The target, a response regulator from Bacillaceae (possibly a single domain of it): MKRILIIDDEPSICASLEFALEDEYEVESTTDPDQGVQLIKESHYHLCLLDLKIGNRDGLDVLQEIKQEKPGMIVIMITPTARLNRQ
The starting binder, a nanobody, with residues counted straight along the chain rather than in an antibody scheme: QVKLEESGGGSVQAGGSLRLSCAASGHISSILAVGWFRQVPGKEREGVARIRPSDGKTWYADSVRDRFTISQDNAKNTVYLQMNSLKLEDTAIYYCTLITWDDDSGYISADVWGQGTQVTVSS

A model of the two together, with the target as the first chain:
């Protein structure tokens, strides 16, 4: 079964994504981008889901670190959409 | 852009029922998951119920299992949370959130949260 790593500092988003994907993928998550990069370095993942904003870090900087470690890693970005107001 | 509207909150006596709605509108390619969360001021946000629209799989927190039911209306892009046998400890602000796959951008959209709807349970 393919392995996915989620890197997102919001645990509720990690839990929701795990719920969505857990029947087709072996899903792991971390709220710590440094741990995330280390996990990618030490283990094989088919796909990484990466939040664009992880605490004070820019997700694009984390993406660059991931690509330096594994240039062929497939990364799908998670966009932090602006909060919706009631309409 | 995706818009979320929560509704259905209010005040109710213990043992009563409420039905919350989470309506999504705008450009939505695929909904991967819809969740309800709740937050009591000063406490961490708690997951309540989740639904995966593709096959209808659900999840419930132990504290609400058998009392709350999450369901979907795919024709209206709306998810409901039926809350029965309400307890004082169910008092909170309830939020819905949406995880979508956007075919146009190739991104996952998360962190889509409404303004929340207050549920107050009294004795």
């Amino acid at each position: 079964m393919k392995r996915i790593l989620i890197i997102d500092d919001e645990p509720s988003i990690c839990a929701s994504l795990e719920f969505a994907l857990e029947d087709e993928y072996e899903v792991e998550s971390t709220t710590d981008p440094d741990q995330g990069v280390q996990l990618i370095k030490e283990s094989h993942y088919h796909l990484c889901l990466l939040d664009l904003k992880i605490g004070n870090r820019d997700g694009l900087d984390v993406l660059q670190e991931i690509k330096q470690e594994k240039p062929g890693m497939i990364v799908i970005m998670i966009t932090p959409t602006a909060r919706l107001n009631r309409q | 852009q995706v818009k979320l509207e929560e509704s259905g909150g209010g005040s109710v006596q213990a043992g009563g029922s409420l039905r919350l709605s989470c309506a999504a509108s705008g450009h939505i390619s695929s909904i991967l998951a819809v969740g309800w969360f709740r937050q009591v001021p000063g406490k961490e946000r708690e997951g309540v119920a989740r639904i995966r629209p593709s096959d209808g799989k659900t999840w419930y927190a132990d504290s609400v299992r058998d009392r709350f039911t999450i369901s979907q209306d795919n024709a209206k892009n709306t998810v409901y949370l039926q809350m029965n046998s309400l307890k004082l400890e169910d008092t909170a602000i309830y939020y819905c959130t949406l995880i979508t796959w956007d075919d146009d951008s190739g991104y996952i959209s998360a962190d889509v949260w409404g303004q929340g709807t207050q549920v107050t349970v009294s004795s």

Response regulators are the output half of bacterial two-component signaling. The site here has two faces. One is a helix, with Ile13, Ala15, Ser16, Phe19 and Ala20 exposed and an acidic end at Glu22, Asp23 and Glu24. The other is a greasy strand running from Val75 to Pro80, with Leu49 beside it. In the starting model, the binder's CDR2 covers the helix: Arg50, Arg52, Lys57 and Trp59 gather around Phe19, and Arg52 and Lys57 form salt bridges with the acids. CDR3 covers the strand, where Ile108 sits among Leu17, Leu49, Ile76 and Ile78. Everything below, poses and binding outcomes alike, is estimated by computation from predicted interfaces; nothing has been measured, and whether any of these designs binds is unknown.

The first step makes one swap in CDR2, Arg50Trp. If it goes ahead, the starting design is predicted to remain the better binder of the target, so it stays the reference. Arg50 lies against the target's Ala15 and Phe19; Trp50 touches Ser16 and Phe19 instead. The pose shifts, and the binder's Lys57 loses its salt bridge with Asp23. A bulky ring is perhaps a poor stand-in for a long, flexible side chain here.

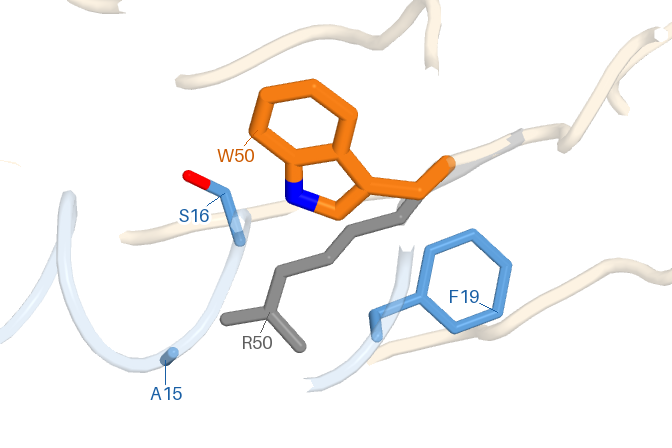
Close-up of Arg50Trp, with the old side chain gray, the new one orange, and target residues Ala15, Ser16 and Phe19 blue. In every panel, a dashed line is a polar contact in that particular model; the description keeps to bonds found in a majority of the models.

The next step combines three CDR3 swaps, Gly106Trp, Ile108Trp and Ser109Leu. The binding call is a prediction of no real change relative to the reference, which stays. Residue 106 only grazes the target's Ile76 either way. Trp108 leaves the greasy pocket for Leu52, Met77, Thr79 and Arg83, while Leu109 settles on Ile76 and takes over the backbone pairing with Met77 and Thr79. The gains and losses may offset each other, but the three swaps can't be separated.

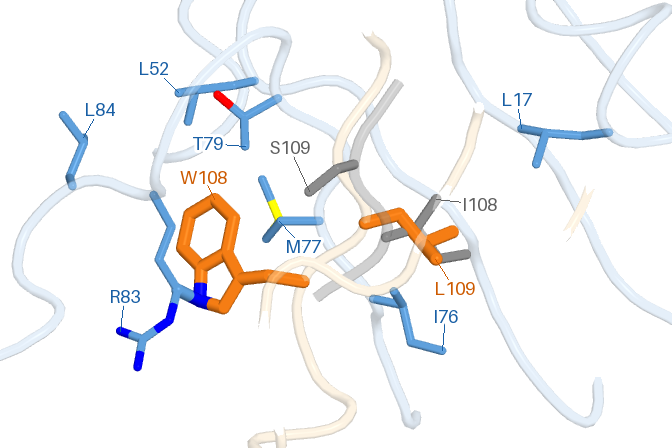
Close-up of Ile108Trp and Ser109Leu, with target residues Leu17, Leu52, Ile76, Met77, Thr79, Arg83 and Leu84.

Now a single swap in CDR2, Thr58Glu. It would seem to leave predicted affinity about where it was, and the reference stays. Both Thr58 and Glu58 merely brush the target's Phe19, so there is probably little contact here to win or lose.

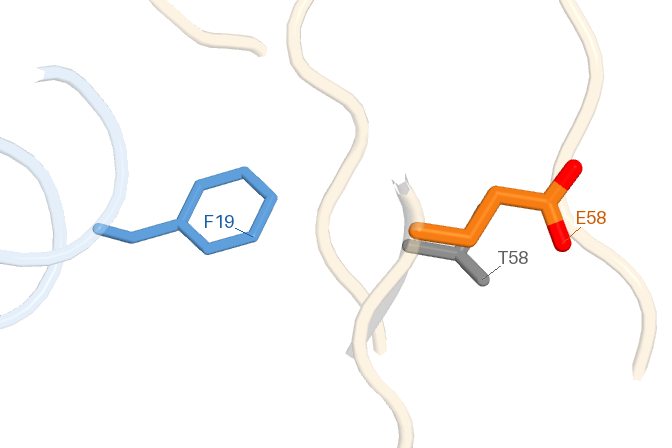
Close-up of Thr58Glu beside target residue Phe19.

The following step is Thr97Asn, at the start of CDR3. If the binder takes on this swap, its engagement with the target is predicted to be enhanced, and Asn97 is carried forward in a new reference. Thr97 has no lasting contact with the target; Asn97 only skims Ile13 and Ser16. Contacts that light don't really explain the gain.

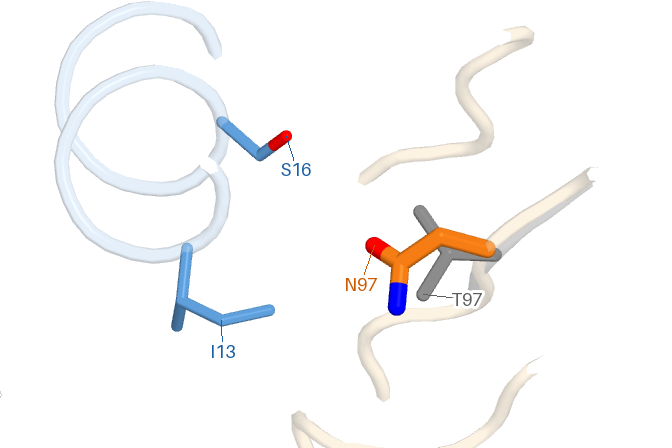
Close-up of Thr97Asn, with target residues Ile13 and Ser16.

Ser109Leu comes next, this time alone. With it, predicted binding comes out about equal to the reference, which stays. Ser109 hardly meets the target's Thr79 and Thr81, whereas Leu109 nestles against Leu49, Ile76 and Ile78 and gains backbone bonds to Met77 and Thr79. In the shifted pose, though, Ile99 loses Ser16, Tyr107 loses Thr79 and Ile108 loses Leu17. A greasy side chain suits this strand, and those losses may cancel its benefit.

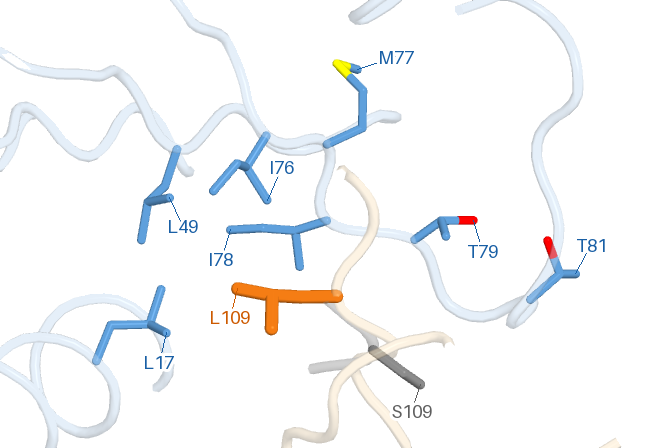
Close-up of Ser109Leu, with target residues Leu17, Leu49, Ile76, Met77, Ile78, Thr79 and Thr81.

Back in CDR2, the step is Arg52Asn. If it goes ahead, the reference is predicted to be roughly matched, not beaten, and it stays. Arg52 lies on the target's Phe19 and Ala20, bonds through its side chain to the backbone of Ala20, and pairs with Asp23. Asn52 keeps none of this. The pose moves, however: the binder's Phe37 gains Ala15, Ser16 and Phe19, and Asp55 no longer sits near the like-charged Asp23, which may make up the difference.

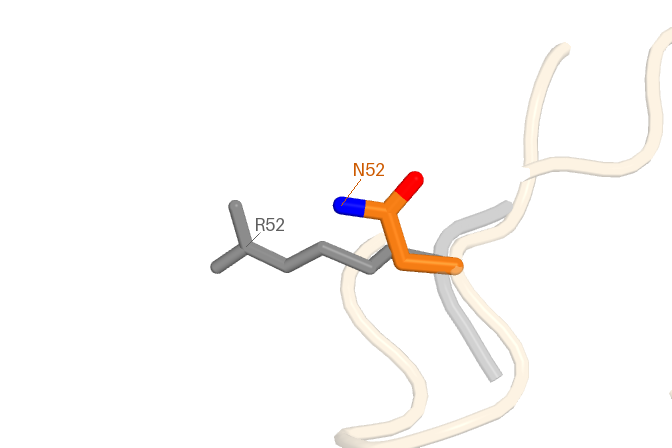
Close-up of Arg52Asn, with the old binder laid onto the new pose and no target residue close enough to be drawn.

Tyr107Phe, in CDR3, is next. The binding call is again predicted as unchanged relative to the reference, which stays. Tyr107 rests on the target's Thr79; Phe107 rests on Thr79 and Met77. The lost hydroxyl seems to matter little.

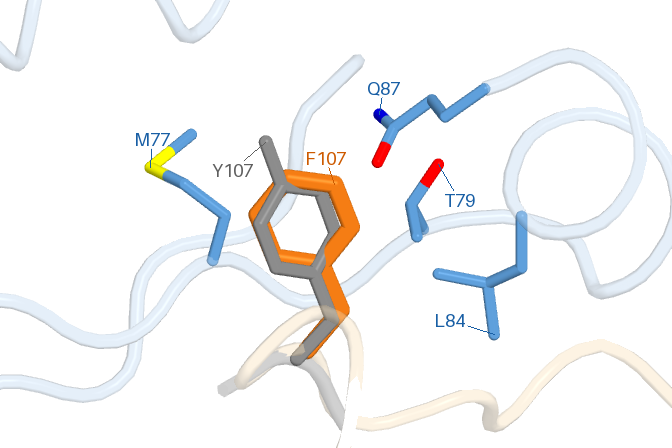
Close-up of Tyr107Phe, with target residues Met77, Thr79, Leu84 and Gln87.

This step returns to position 109 with Ser109Gly. It would seem to leave predicted affinity much the same, and the reference stays. Serine and glycine both just skim the target's Thr79 and Thr81, so removing so small a side chain probably costs little.

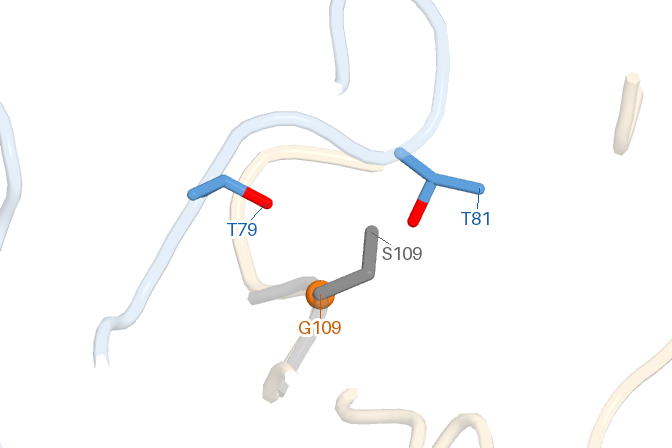
Close-up of Ser109Gly, with target residues Thr79 and Thr81.

Three swaps now go in together: Arg52Lys in CDR2, and Ser109Leu and Asp111Tyr in CDR3. If the binder takes them on, its engagement with the target is predicted to be enhanced, and all three are carried forward. Lys52 keeps Arg52's contacts with Phe19 and Ala20 but pairs with Glu24 rather than Asp23. Leu109 again reaches Leu49 and Ile76, with backbone bonds to Met77 and Thr79. Asp111 touches only Pro80; Tyr111 lies across Ile13, Ile78, Thr79 and Pro80, hydrogen-bonds to Glu10, and adds backbone bonds to Thr79 and Thr81. A broad aromatic side chain plausibly suits this surface better than a small charged one. Still, Leu109 alone made no clear difference, and the other two swaps haven't been tested singly, so the credit stays shared.

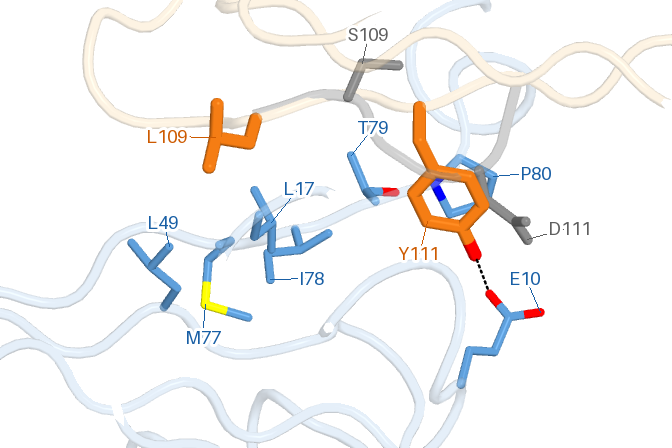
Close-up of Asp111Tyr and Ser109Leu, with target residues Glu10, Leu17, Leu49, Met77, Ile78, Thr79 and Pro80.

Position 107 comes up again, with Tyr107Arg. Predicted binding comes out about equal to the reference, which stays. The residue's one steady contact is a backbone bond to the target's Met77, and arginine keeps it. That may be why the side chain counts for so little.

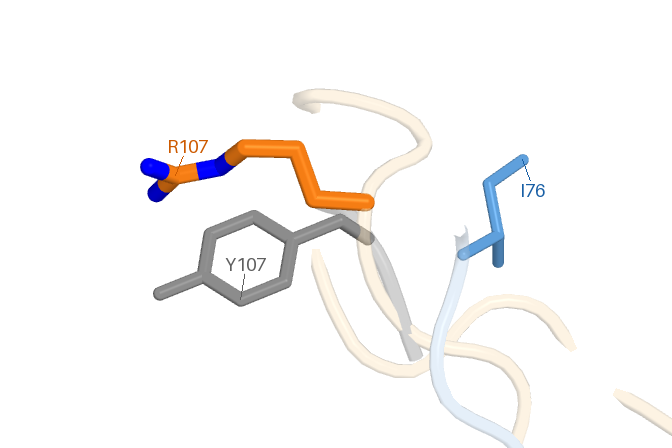
Close-up of Tyr107Arg, with target residue Ile76.

The next step joins three CDR3 swaps, Asp102Val, Leu109Asp and Tyr111Asp. If they go ahead, the reference is predicted to be by far the better binder, and it stays. Val102 loses Asp102's contact with Leu84. Asp109 gives up Leu49, Ile76 and both backbone bonds, and Asp111 is left with Pro80 alone. Placing charge against a greasy strand is a likely cause, though the share of each swap is unknown.

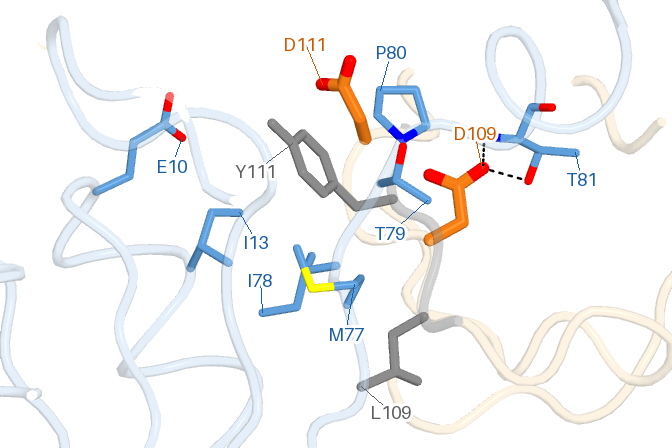
Close-up of Tyr111Asp and Leu109Asp, with target residues Glu10, Ile13, Met77, Ile78, Thr79, Pro80 and Thr81.

Thr58Arg takes position 58 to the opposite charge. The predicted binding call is unchanged relative to the reference, which stays. Arg58 brushes the target's Phe19 just as Thr58 does, again suggesting a spot with little influence.

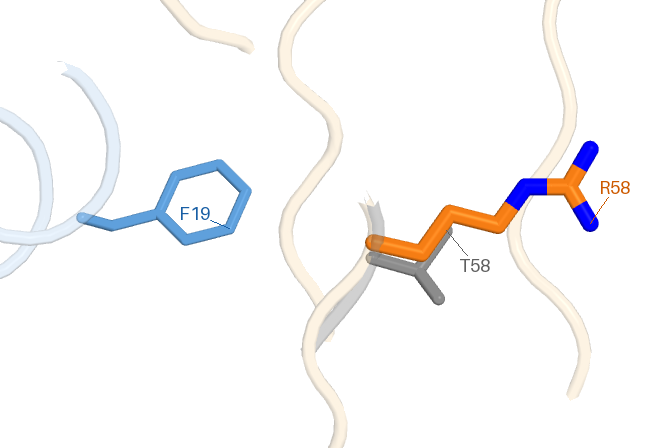
Close-up of Thr58Arg beside target residue Phe19.

The step after that is in CDR1, Leu32Tyr. It would seem to leave predicted affinity far lower, and the reference stays. Leu32 sits on the target's Ala20 and Leu21; Tyr32 keeps only Leu21. Nearby, Arg50 loses Ala15 and Lys52 loses Phe19. The larger, more polar side chain may disturb its neighbors.

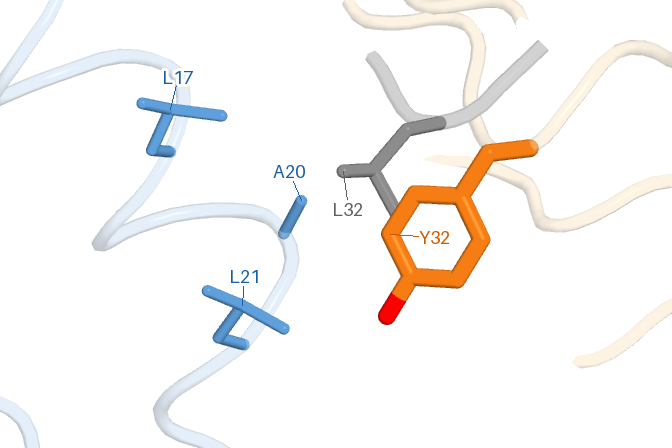
Close-up of Leu32Tyr, with target residues Leu17, Ala20 and Leu21.

Three CDR3 swaps follow, Gly106Leu, Ala110Pro and Tyr111Asp. If the binder takes them on, its engagement with the target is predicted to be impaired, and the reference stays. Leu106 just grazes Ile76, and Pro110 moves onto Ala82. Asp111 loses Glu10, Ile13 and Pro80 and ends up near Asp51, a like charge that probably doesn't help. Lys52 also loses its salt bridge with Glu24. No single swap can be blamed.

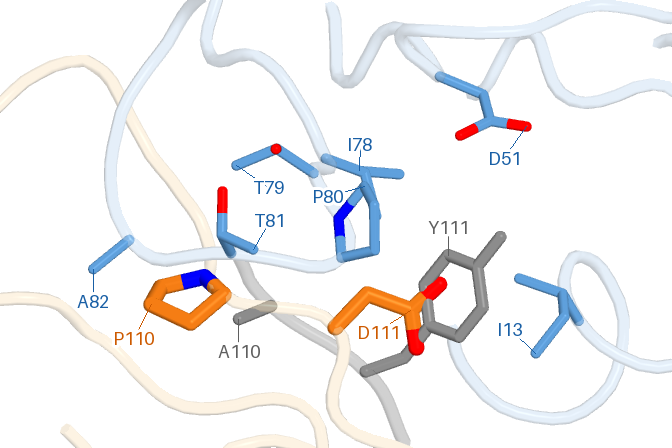
Close-up of Tyr111Asp and Ala110Pro, with target residues Ile13, Asp51, Ile78, Thr79, Pro80, Thr81 and Ala82.

In CDR1, the step is Ala33Val. With it, binding is predicted to come out stronger than for the reference, and Val33 is carried forward. Ala33 only brushes the target's Ser16 and Ala20; Val33 sits firmly against both, and against Phe19. The slightly larger greasy side chain probably fills space beside the helix.

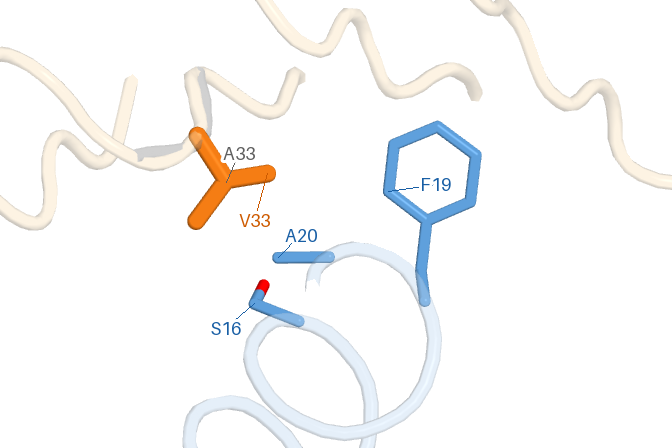
Close-up of Ala33Val, with target residues Ser16, Phe19 and Ala20.

Leu32Tyr is tried again, now beside Val33. If it goes ahead, the reference is predicted to remain the better binder, and it stays. Tyr32 actually gains Leu17 while keeping Ala20, but Lys52 loses its salt bridge with Glu24, which may account for the drop.

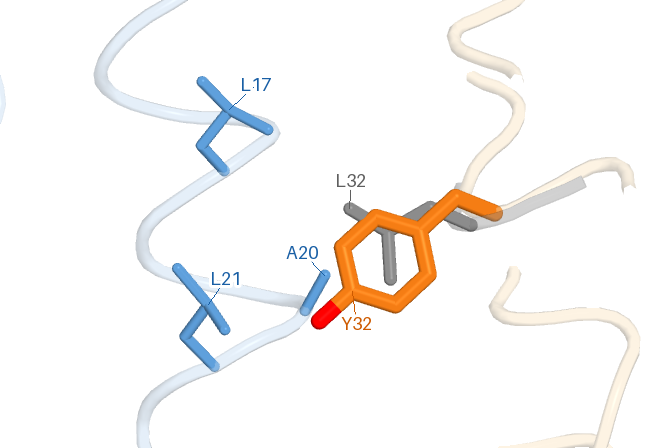
Close-up of Leu32Tyr, with target residues Leu17, Ala20 and Leu21.

Position 50 returns with Arg50Asn. The binding call is predicted as weakened relative to the reference, which stays. Asn50 holds Phe19 but loses Ala15, as Trp50 did, and Tyr111 loses its hydrogen bond to Glu10. Asparagine is probably too short to cover what arginine covers.

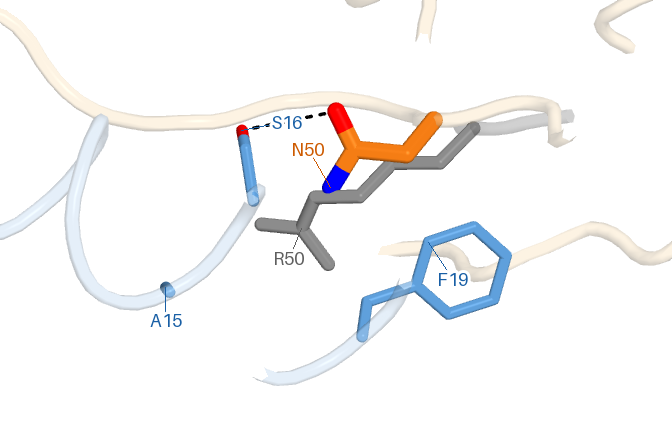
Close-up of Arg50Asn, with target residues Ala15, Ser16 and Phe19.

The last step is Ala110Val, in CDR3. It would seem to leave predicted affinity where it was, and the reference stays. Val110 adds Leu84 to Ala110's contact with Thr81, but Val2 loses Thr81 and Tyr107 loses its backbone bond to Met77, so the trade may be even.

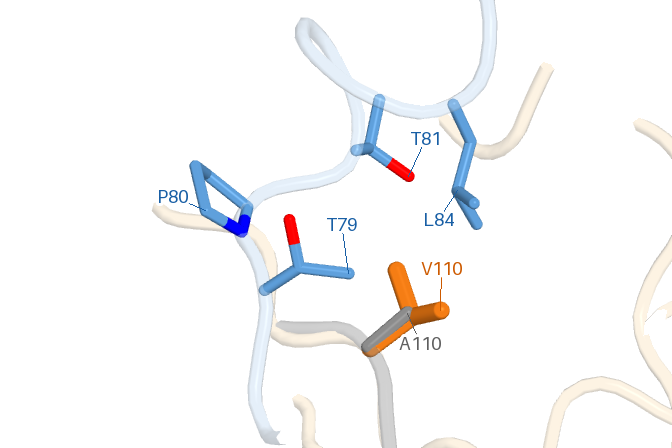
Close-up of Ala110Val, with target residues Thr79, Pro80, Thr81 and Leu84.

The best design overall is therefore the reference set by Ala33Val, which also carries Arg52Lys, Thr97Asn, Ser109Leu and Asp111Tyr. It is predicted to bind far better than the starting design: QVKLEESGGGSVQAGGSLRLSCAASGHISSILVVGWFRQVPGKEREGVARIKPSDGKTWYADSVRDRFTISQDNAKNTVYLQMNSLKLEDTAIYYCNLITWDDDSGYILAYVWGQGTQVTVSS

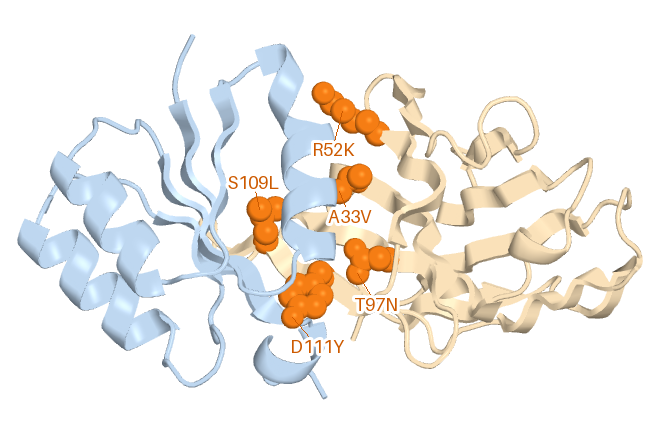
The whole final complex, target pale blue and binder pale orange, with the side chains that differ from the start shown as orange spheres.

What does this target want from a binder? On the helix, the predictions favor a small greasy residue at 33, leucine rather than tyrosine at 32, and arginine at 50, where both tryptophan and asparagine do worse. Lysines at 52 and 57 suit the acidic end through salt bridges, although the earlier loss of Arg52 was tolerated when the pose shifted, so position 52 is helpful rather than proven essential. On the strand, the predictions favor leucine at 109 and tyrosine at 111, with the caution that they improved the design only as part of a set. Aspartate at 111 appears in both losing CDR3 combinations, once alongside aspartate at 109, so acids facing this strand are best avoided. Asn97 helps for reasons the contacts leave unclear. Positions 58 and 107 tolerate very different side chains, and 110 accepts valine, so these are places to adjust other properties rather than to seek affinity.